Client: Which surface of the target does the binder cover?

Consultant: The target is the cyclic di-GMP phosphodiesterase YhjH from Yokenella regensburgei. The site spans strands and helices near its amino terminus and a patch toward its carboxyl end. All structures and binding outcomes here are computational estimates, not measurements.

Client: The target sequence is: MTRDVFVTLNIDDEIADYILDNQDIAEFLLQHRFLRLEIDEAFSEFHSKSKMIKLRMLSQLSHLWLGGFGGGLTNLTLLERVSFEYIKLDRLFFLSHFDTHSLYHLCSYASRSSQGIIVDGVDNEEQQQASWALGAVAASGELWKPLNYCAGE

The starting minibinder, 63 residues long, is: SFLLTLAPPLNSGNPPEAIPIYEKLVKRILKPRAKKKGDDDDDVEEELENAKFDYKNIVIFFP

The two are predicted to dock like this:
């Protein structure tokens, strides 16, 4: 891609069905390849023996991101069945577990299953060091507030 | 919720161009849904305002 920006739209089952039912929305996604669709662990196909048909159809329109990882019913076998470009760690899960071996191993597994993990909620230097120790490739949070203004010019 | 993610390097992403495109997508999704639910124009405008770019939604990729 010639652009160095991603813009993600968080979608639930209702929005996913709307996208798949509307060719003009599907064509819009295909015309703007920097757009991404973000799915969280509550998405219905993660909680059944589904054929993952909706996720496969969505993946033809855009790369998929997994959000809220670790914040709910985390099913690690789904990471083997669905290819996510990036996996975003749940903010509260990161904040409460960042100094644990369990989180480190979880992030190592997620990183091997994707292009890397993203940490949300990095508001201070300690949390930044923790995100690096977990192997995060990207982060968001208050620590980058002045840089965000420059990026949004 | 809507997320703008900036990947390194940030110099070629053209964030000002990406924001209007994203807002078009959101409007195409939100306006028909609001109409089905019987929301009025004020409710739609509130949803669009909440979807506007917020600097806290920027993700920074490490070098």
């Amino acid at each position: 891609m010639t652009r160095d920006v991603f813009v993600t739209l968080n979608i639930d089952d209702e929005i996913a069905d709307y996208i798949l039912d509307n060719q003009d929305i599907a064509e819009f996604l295909l015309q703007h390849r920097f757009l991404r669709l973000e799915i969280d662990e509550a998405f219905s196909e993660f909680h059944s023996k589904s054929k993952m048909i909706k996720l496969r159809m969505l993946s033809q329109l855009s790369h998929l991101w997994l959000g809220g990882f670790g914040g709910g019913l985390t099913n690690l076998t789904l990471l083997e069945r669905v290819s996510f470009e990036y996996i975003k760690l749940d903010r509260l899960f990161f904040l409460s577990h960042f100094d644990t071996h369990s989180l480190y191993h979880l992030c190592s597994y997620a990183s091997r299953s994707s292009q890397g993990i993203i940490v949300d909620g990095v508001d201070n230097e300690e949390q930044q060091q923790a995100s690096w120790a977990l192997g995060a490739v990207a982060a968001s949070g208050e620590l980058w507030k002045p840089l965000n203004y420059c990026a949004g010019e | 919720s809507f997320l703008l993610t900036l990947a390194p390097p940030l110099n070629s992403g053209n964030p000002p161009e990406a924001i209007p495109i994203y807002e078009k997508l959101v409007k195409r999704i939100l306006k028909p849904r609001a109409k089905k639910k019987g929301d009025d124009d004020d409710d739609v405008e509130e949803e669009l305002e909440n979807a506007k770019f917020d600097y806290k939604n920027i993700v920074i990729f490490f070098p």

What happens with alanine in place of the binder's Pro32?

Consultant: Predicted affinity increases, and this mutant becomes the incumbent, the design that subsequent swaps build on and are compared with. The starting design cannot be placed reliably on the target, whereas Ala32 rests against target Tyr18. Removing proline plausibly steadies the binder's first helix.

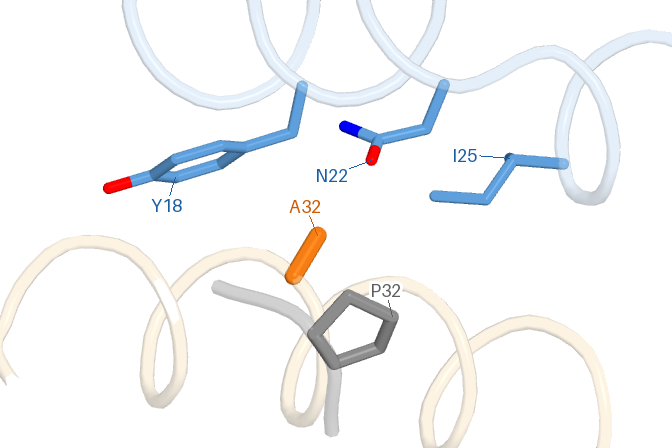
Alanine in place of Pro32 near target Tyr18, Asn22 and Ile25, with the old binder overlaid on the new pose (old side chain gray, new orange, target blue). In every panel, a dashed line is a polar contact in that particular model; the text follows the consensus of the predictions, so the two can differ.

Client: And asparagine in place of Leu3?

Consultant: Predicted affinity is essentially unchanged, so the incumbent stays. Either side chain only grazes target Thr8, Leu9 and Asn10.

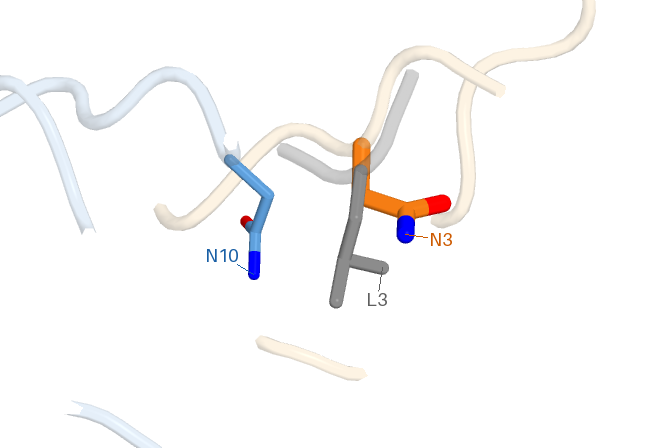
Asparagine in place of Leu3, beside target Asn10.

Client: Arginine in place of Phe53, with lysine in place of Asn57?

Consultant: This mutant is expected to be a stronger binder and takes over. Binder position 53 has no lasting target contact either way. On the second strand, Asn57 only brushes target Asp120 and Ser140, while Lys57 lies against both and forms a salt bridge with the aspartate. That pairing is the likelier cause, though it is not isolated.

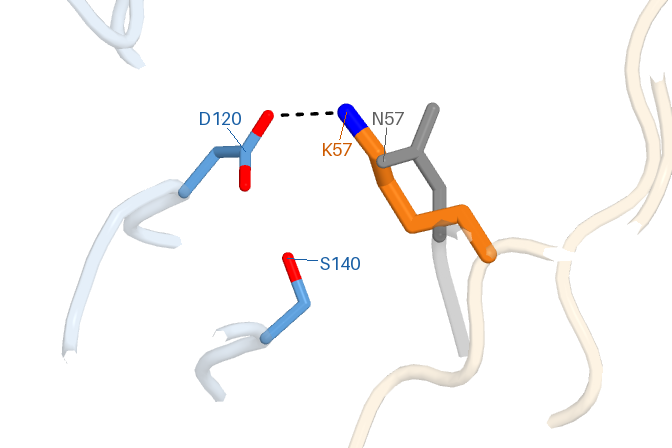
Lysine in place of Asn57, with target Asp120 and Ser140.

Client: Methionine in place of Leu6?

Consultant: Predicted affinity holds level, and leucine stays. It skims target Phe6, and methionine adds only a faint touch on target Val7.

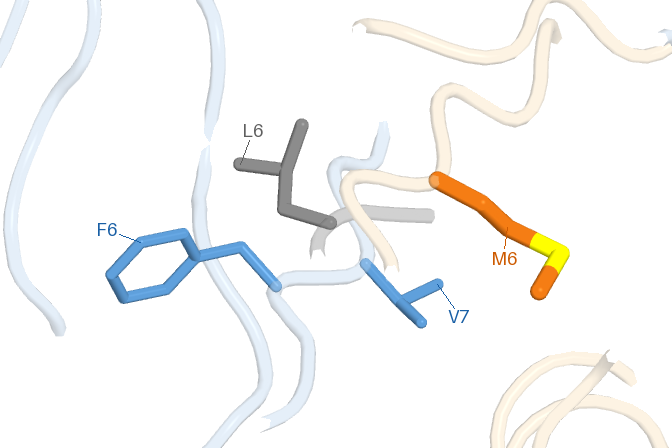
Methionine in place of Leu6 near target Phe6 and Val7, with the old binder overlaid.

Client: Tyrosine in place of Leu4, glutamate in place of Pro8 and tyrosine in place of Phe62?

Consultant: Predicted affinity increases, and all three are kept. Tyr62 preserves phenylalanine's contacts around target Trp132 and Trp144, reaches Gln128, and has a hydroxyl for a new hydrogen bond to Ser131. Binder Tyr4 settles more firmly on target Val7, while Glu8 remains peripheral. Binder Thr5 also gains hydrogen bonds to target Thr8 and Lys88, so the credit cannot be divided.

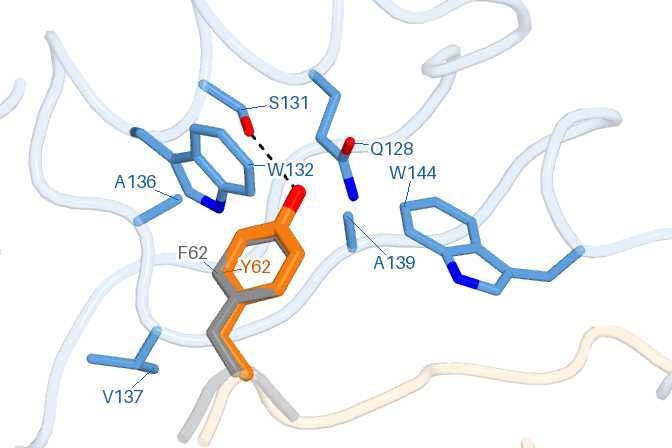
Tyrosine in place of Phe62, among target Gln128, Ser131, Trp132 and Trp144.

Client: Isoleucine in place of Tyr4, lysine in place of Ala18, methionine in place of Tyr22 and leucine in place of Ile58?

Consultant: A stronger binder is expected, making this the incumbent. On the binder's first helix, Lys18 extends alanine's contact with target Phe34 to Val5. Met22 keeps target Val7, Leu9 and Leu35 and adds Thr8, perhaps because a flexible chain fits this greasy patch. The set prevails although Ile4 and Leu58 touch more lightly than their predecessors and binder Thr5 loses its bond to target Lys88.

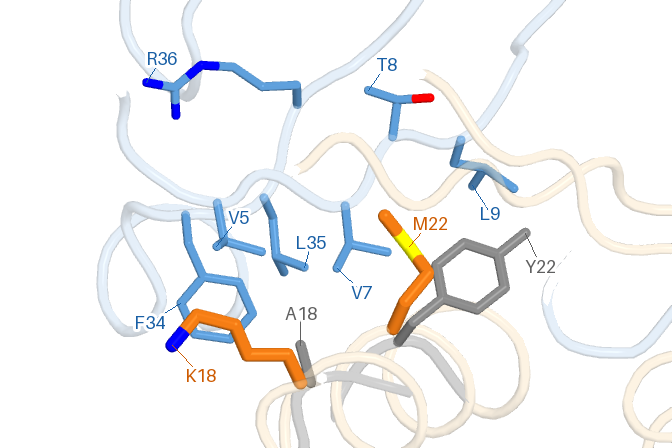
Methionine in place of Tyr22 and lysine in place of Ala18, with target Val5, Val7, Leu9, Phe34 and Leu35.

Client: Isoleucine in place of Lys18, plus histidine in place of Arg28?

Consultant: Predicted affinity decreases, and the incumbent stands. Ile18 adds contact with target Phe6 and Val7, but His28 lacks arginine's salt bridge to target Asp24. Losing that charge pair may outweigh the extra packing.

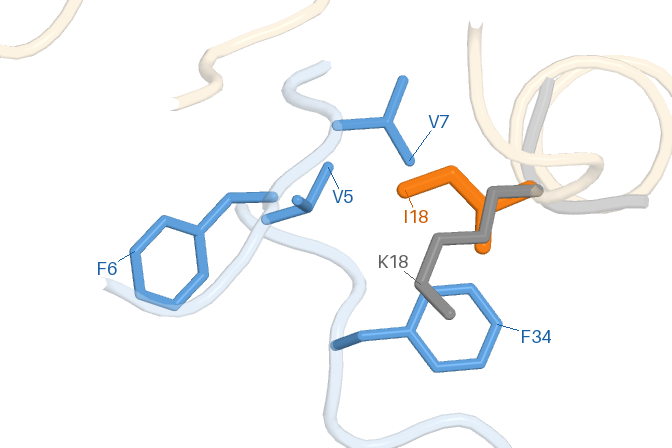
Isoleucine in place of Lys18, near target Val5, Phe6, Val7 and Phe34.

Client: Leucine in place of Thr5, histidine in place of Met22 and tyrosine in place of Val59?

Consultant: This is expected to be a much weaker binder and is dropped. Tyr59 reaches beyond valine's partner, target Ile118, to hydrogen-bond with Lys88 and Asp120, and His22 trades packing on target Leu9 for a backbone bond to Thr8. However, binder positions 3 and 5 lose their backbone pairing with target Asn10 and Thr8, suggesting that the first strand loosens.

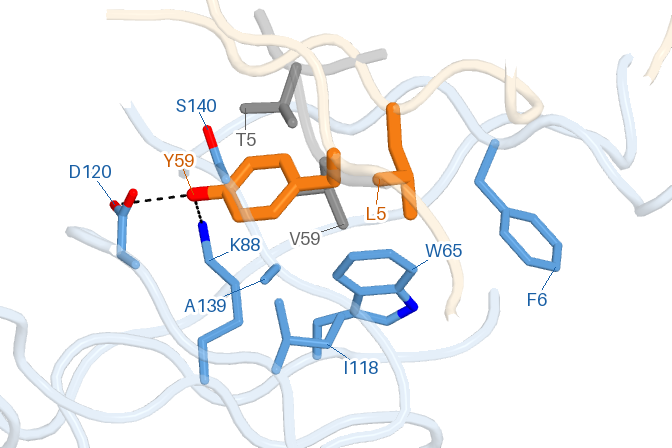
Tyrosine in place of Val59 and leucine in place of Thr5, with target Phe6, Lys88, Ile118 and Asp120.

Client: Arginine in place of Pro9?

Consultant: Predicted affinity decreases, so proline remains. Both loop residues lie against target Arg3, but arginine brings positive charge beside positive charge, which probably repels.

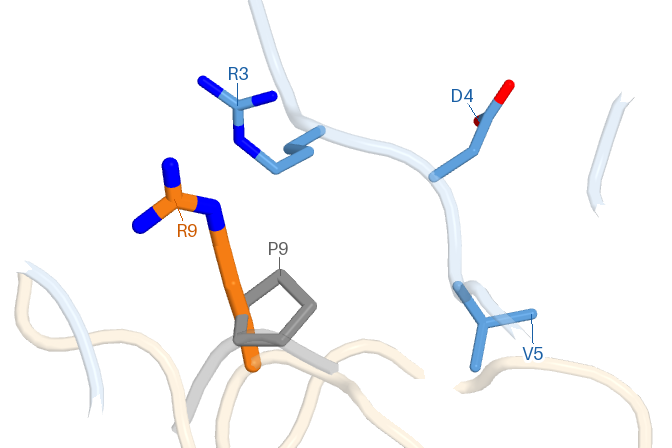
Arginine in place of Pro9, near target Arg3, Asp4 and Val5.

Client: Glutamate in place of Phe2, tyrosine in place of Leu10, glutamate in place of Pro15 and phenylalanine in place of Lys57?

Consultant: Predicted affinity decreases sharply, and none is kept. Glu2 abandons phenylalanine's hydrophobic contact with target Leu9 and Ile15, and Phe57 forfeits the bridge to target Asp120. Either loss could matter. Tyr10 makes no lasting contact, and Glu15's new hold on target Val5 does not compensate.

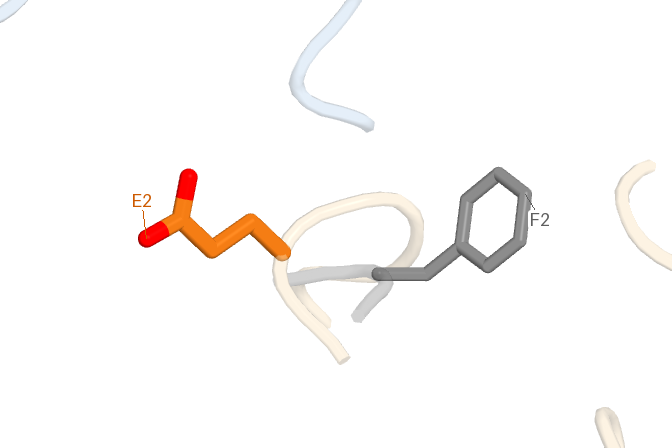
Glutamate in place of Phe2, with the old binder overlaid and no target residue close enough to draw.

Client: Leucine in place of Thr5, now with tryptophan in place of Pro15?

Consultant: A weaker binder is expected, leaving the incumbent unchanged. Trp15 reaches target Val5 and Tyr149, where proline had no stable contact. But Leu5 again loses the backbone bond to target Thr8, and binder Ala7 leaves target Trp65. Threonine's branched side chain may better support the strand shape.

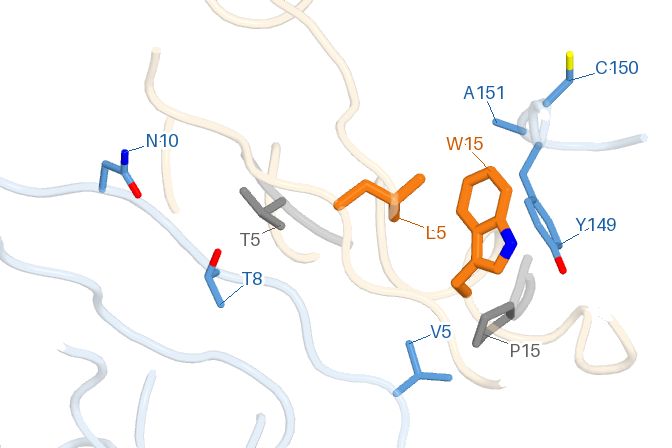
Tryptophan in place of Pro15 and leucine in place of Thr5, with target Val5, Thr8 and Tyr149.

Client: Valine in place of Ile4, phenylalanine in place of Leu25, leucine in place of Arg33 and leucine in place of Val59?

Consultant: Predicted affinity decreases greatly, so these are discarded. Val4 changes little, while Phe25 and Leu59 both touch more of the target. Leu33 gives up arginine's salt bridge to target Glu14 and its contact with Tyr18. Neighbouring binder contacts also vanish, so the larger side chains may be crowding the interface.

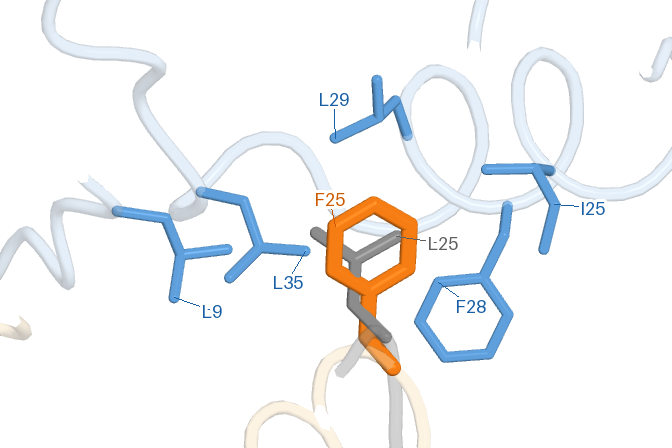
Phenylalanine in place of Leu25, among target Leu9, Ile25, Phe28, Leu29 and Leu35.

Client: Isoleucine in place of Ala7, with tyrosine in place of Val59?

Consultant: The mutant is expected to be a far weaker binder and is set aside. Ile7 keeps alanine's backbone bond to target Phe6 and contact with Trp65. Tyr59 again bonds to target Lys88 and Asp120, while binder Tyr62 loses touch with target Ala138. Bulk at 59 is suspect, though never tested alone.

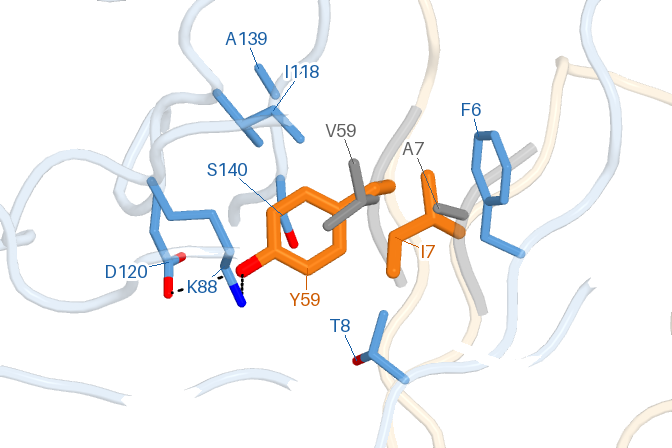
Tyrosine in place of Val59 and isoleucine in place of Ala7, with target Phe6, Lys88, Ile118 and Asp120.

Client: Glycine in place of Pro9, arginine in place of Lys24, phenylalanine in place of Leu25 and isoleucine in place of Lys56?

Consultant: Predicted affinity decreases, and the incumbent holds. Gly9 loses proline's contact with target Arg3 and may slacken the loop. Arg24 retains target Phe28, Ile56 merely grazes target Tyr149, and Phe25 again spreads across more hydrophobic residues. The contacts reveal no clear culprit.

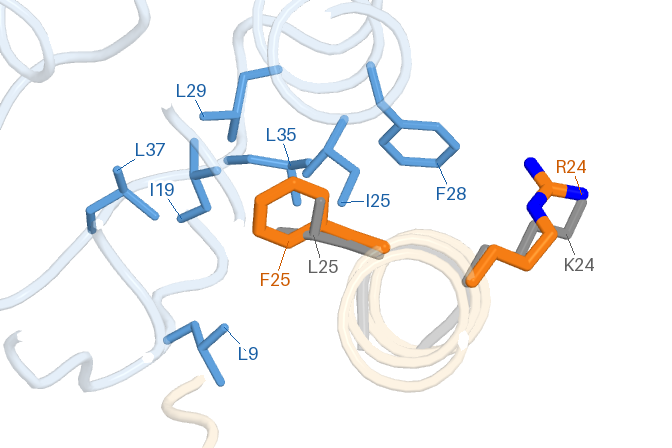
Phenylalanine in place of Leu25 and arginine in place of Lys24, with target Leu9, Ile25, Phe28 and Leu29.

Client: Leucine in place of Ile4, valine in place of Pro15, tyrosine in place of Leu25 and isoleucine in place of Phe61?

Consultant: A much weaker binder is expected, so nothing carries forward. Phe61 nestles against target Phe6, Tyr86, Val137 and Ala138, whereas the smaller Ile61 only skims that area. Tyr25 gains a backbone bond to target Ile25, but nearby binder Arg28 loses its bridge to target Asp24. Both changes could contribute, while Leu4 and Val15 make little contact.

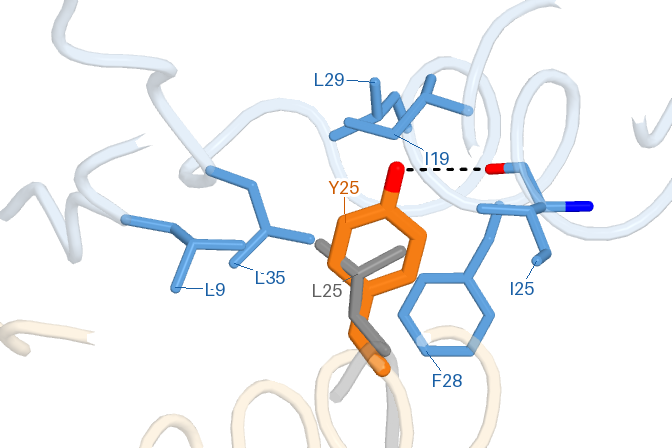
Tyrosine in place of Leu25, with target Leu9, Ile25, Phe28 and Leu29.

Client: Tryptophan in place of Leu3, and isoleucine in place of Leu10?

Consultant: Predicted affinity decreases, and both leucines stay. Trp3 keeps the backbone bond and packing with target Asn10, and Ile10 still brushes target Trp144. The contacts leave the drop unexplained.

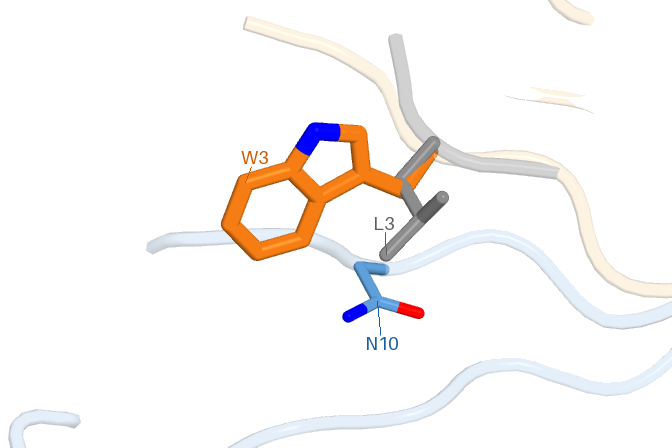
Tryptophan in place of Leu3, beside target Asn10.

Client: Lysine in place of Pro16, and proline in place of Tyr55?

Consultant: This mutant is expected to be a stronger binder and becomes the incumbent. Lys16, on the first helix, lies against target Tyr149, where proline made no lasting contact. Pro55 gives up tyrosine's faint touch on that ring. Lysine's long chain may suit the aromatic surface, although a stiffer loop could also help.

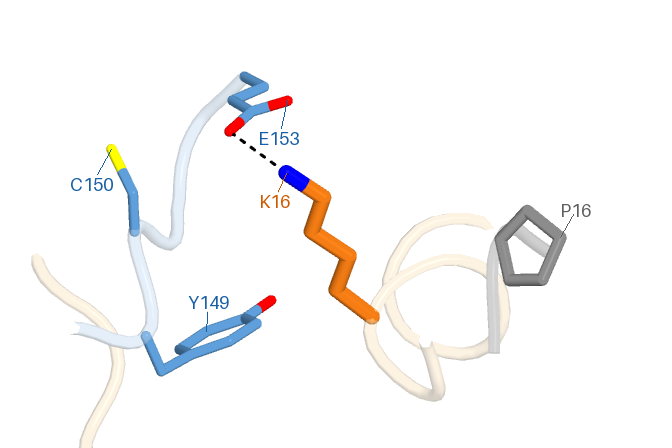
Lysine in place of Pro16 near target Tyr149, Cys150 and Glu153, with the old binder overlaid.

Client: Which design is best overall?

Consultant: That last mutant, with a confidently modelled interface and far higher predicted affinity than the start: SFLITLAEPLNSGNPKEKIPIMEKLVKRILKARAKKKGDDDDDVEEELENAKRDPKKLVIFYP

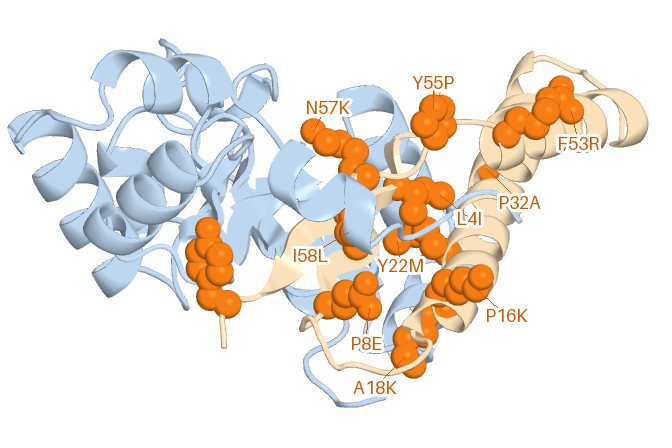
The final complex, target pale blue and binder pale orange, with side chains differing from the start as orange spheres.

Client: So what does this target want?

Consultant: The predictions favor backbone pairing on two fronts: binder Leu3, Thr5 and Ala7 along target Asn10, Thr8 and Phe6, and binder Ile60 and Tyr62 along target Ala139 and Val137. They favor aromatic rings at binder positions 2, 61 and 62, the last with a hydroxyl for target Ser131. On the helix, alanine suits position 32, aliphatic Met22 and Leu25 cover the patch around target Leu9 and Phe28, and lysines at 16 and 18 reach target Tyr149 and Phe34. Positive charges at binder 28 and 57 complement target Asp24 and Asp120.

They disfavor positive charge at binder position 9, beside target Arg3. Less certainly, since these swaps come in groups, they argue against leucine at 5, rings at 25 and side chains larger than valine at 59, even when those last two add contacts.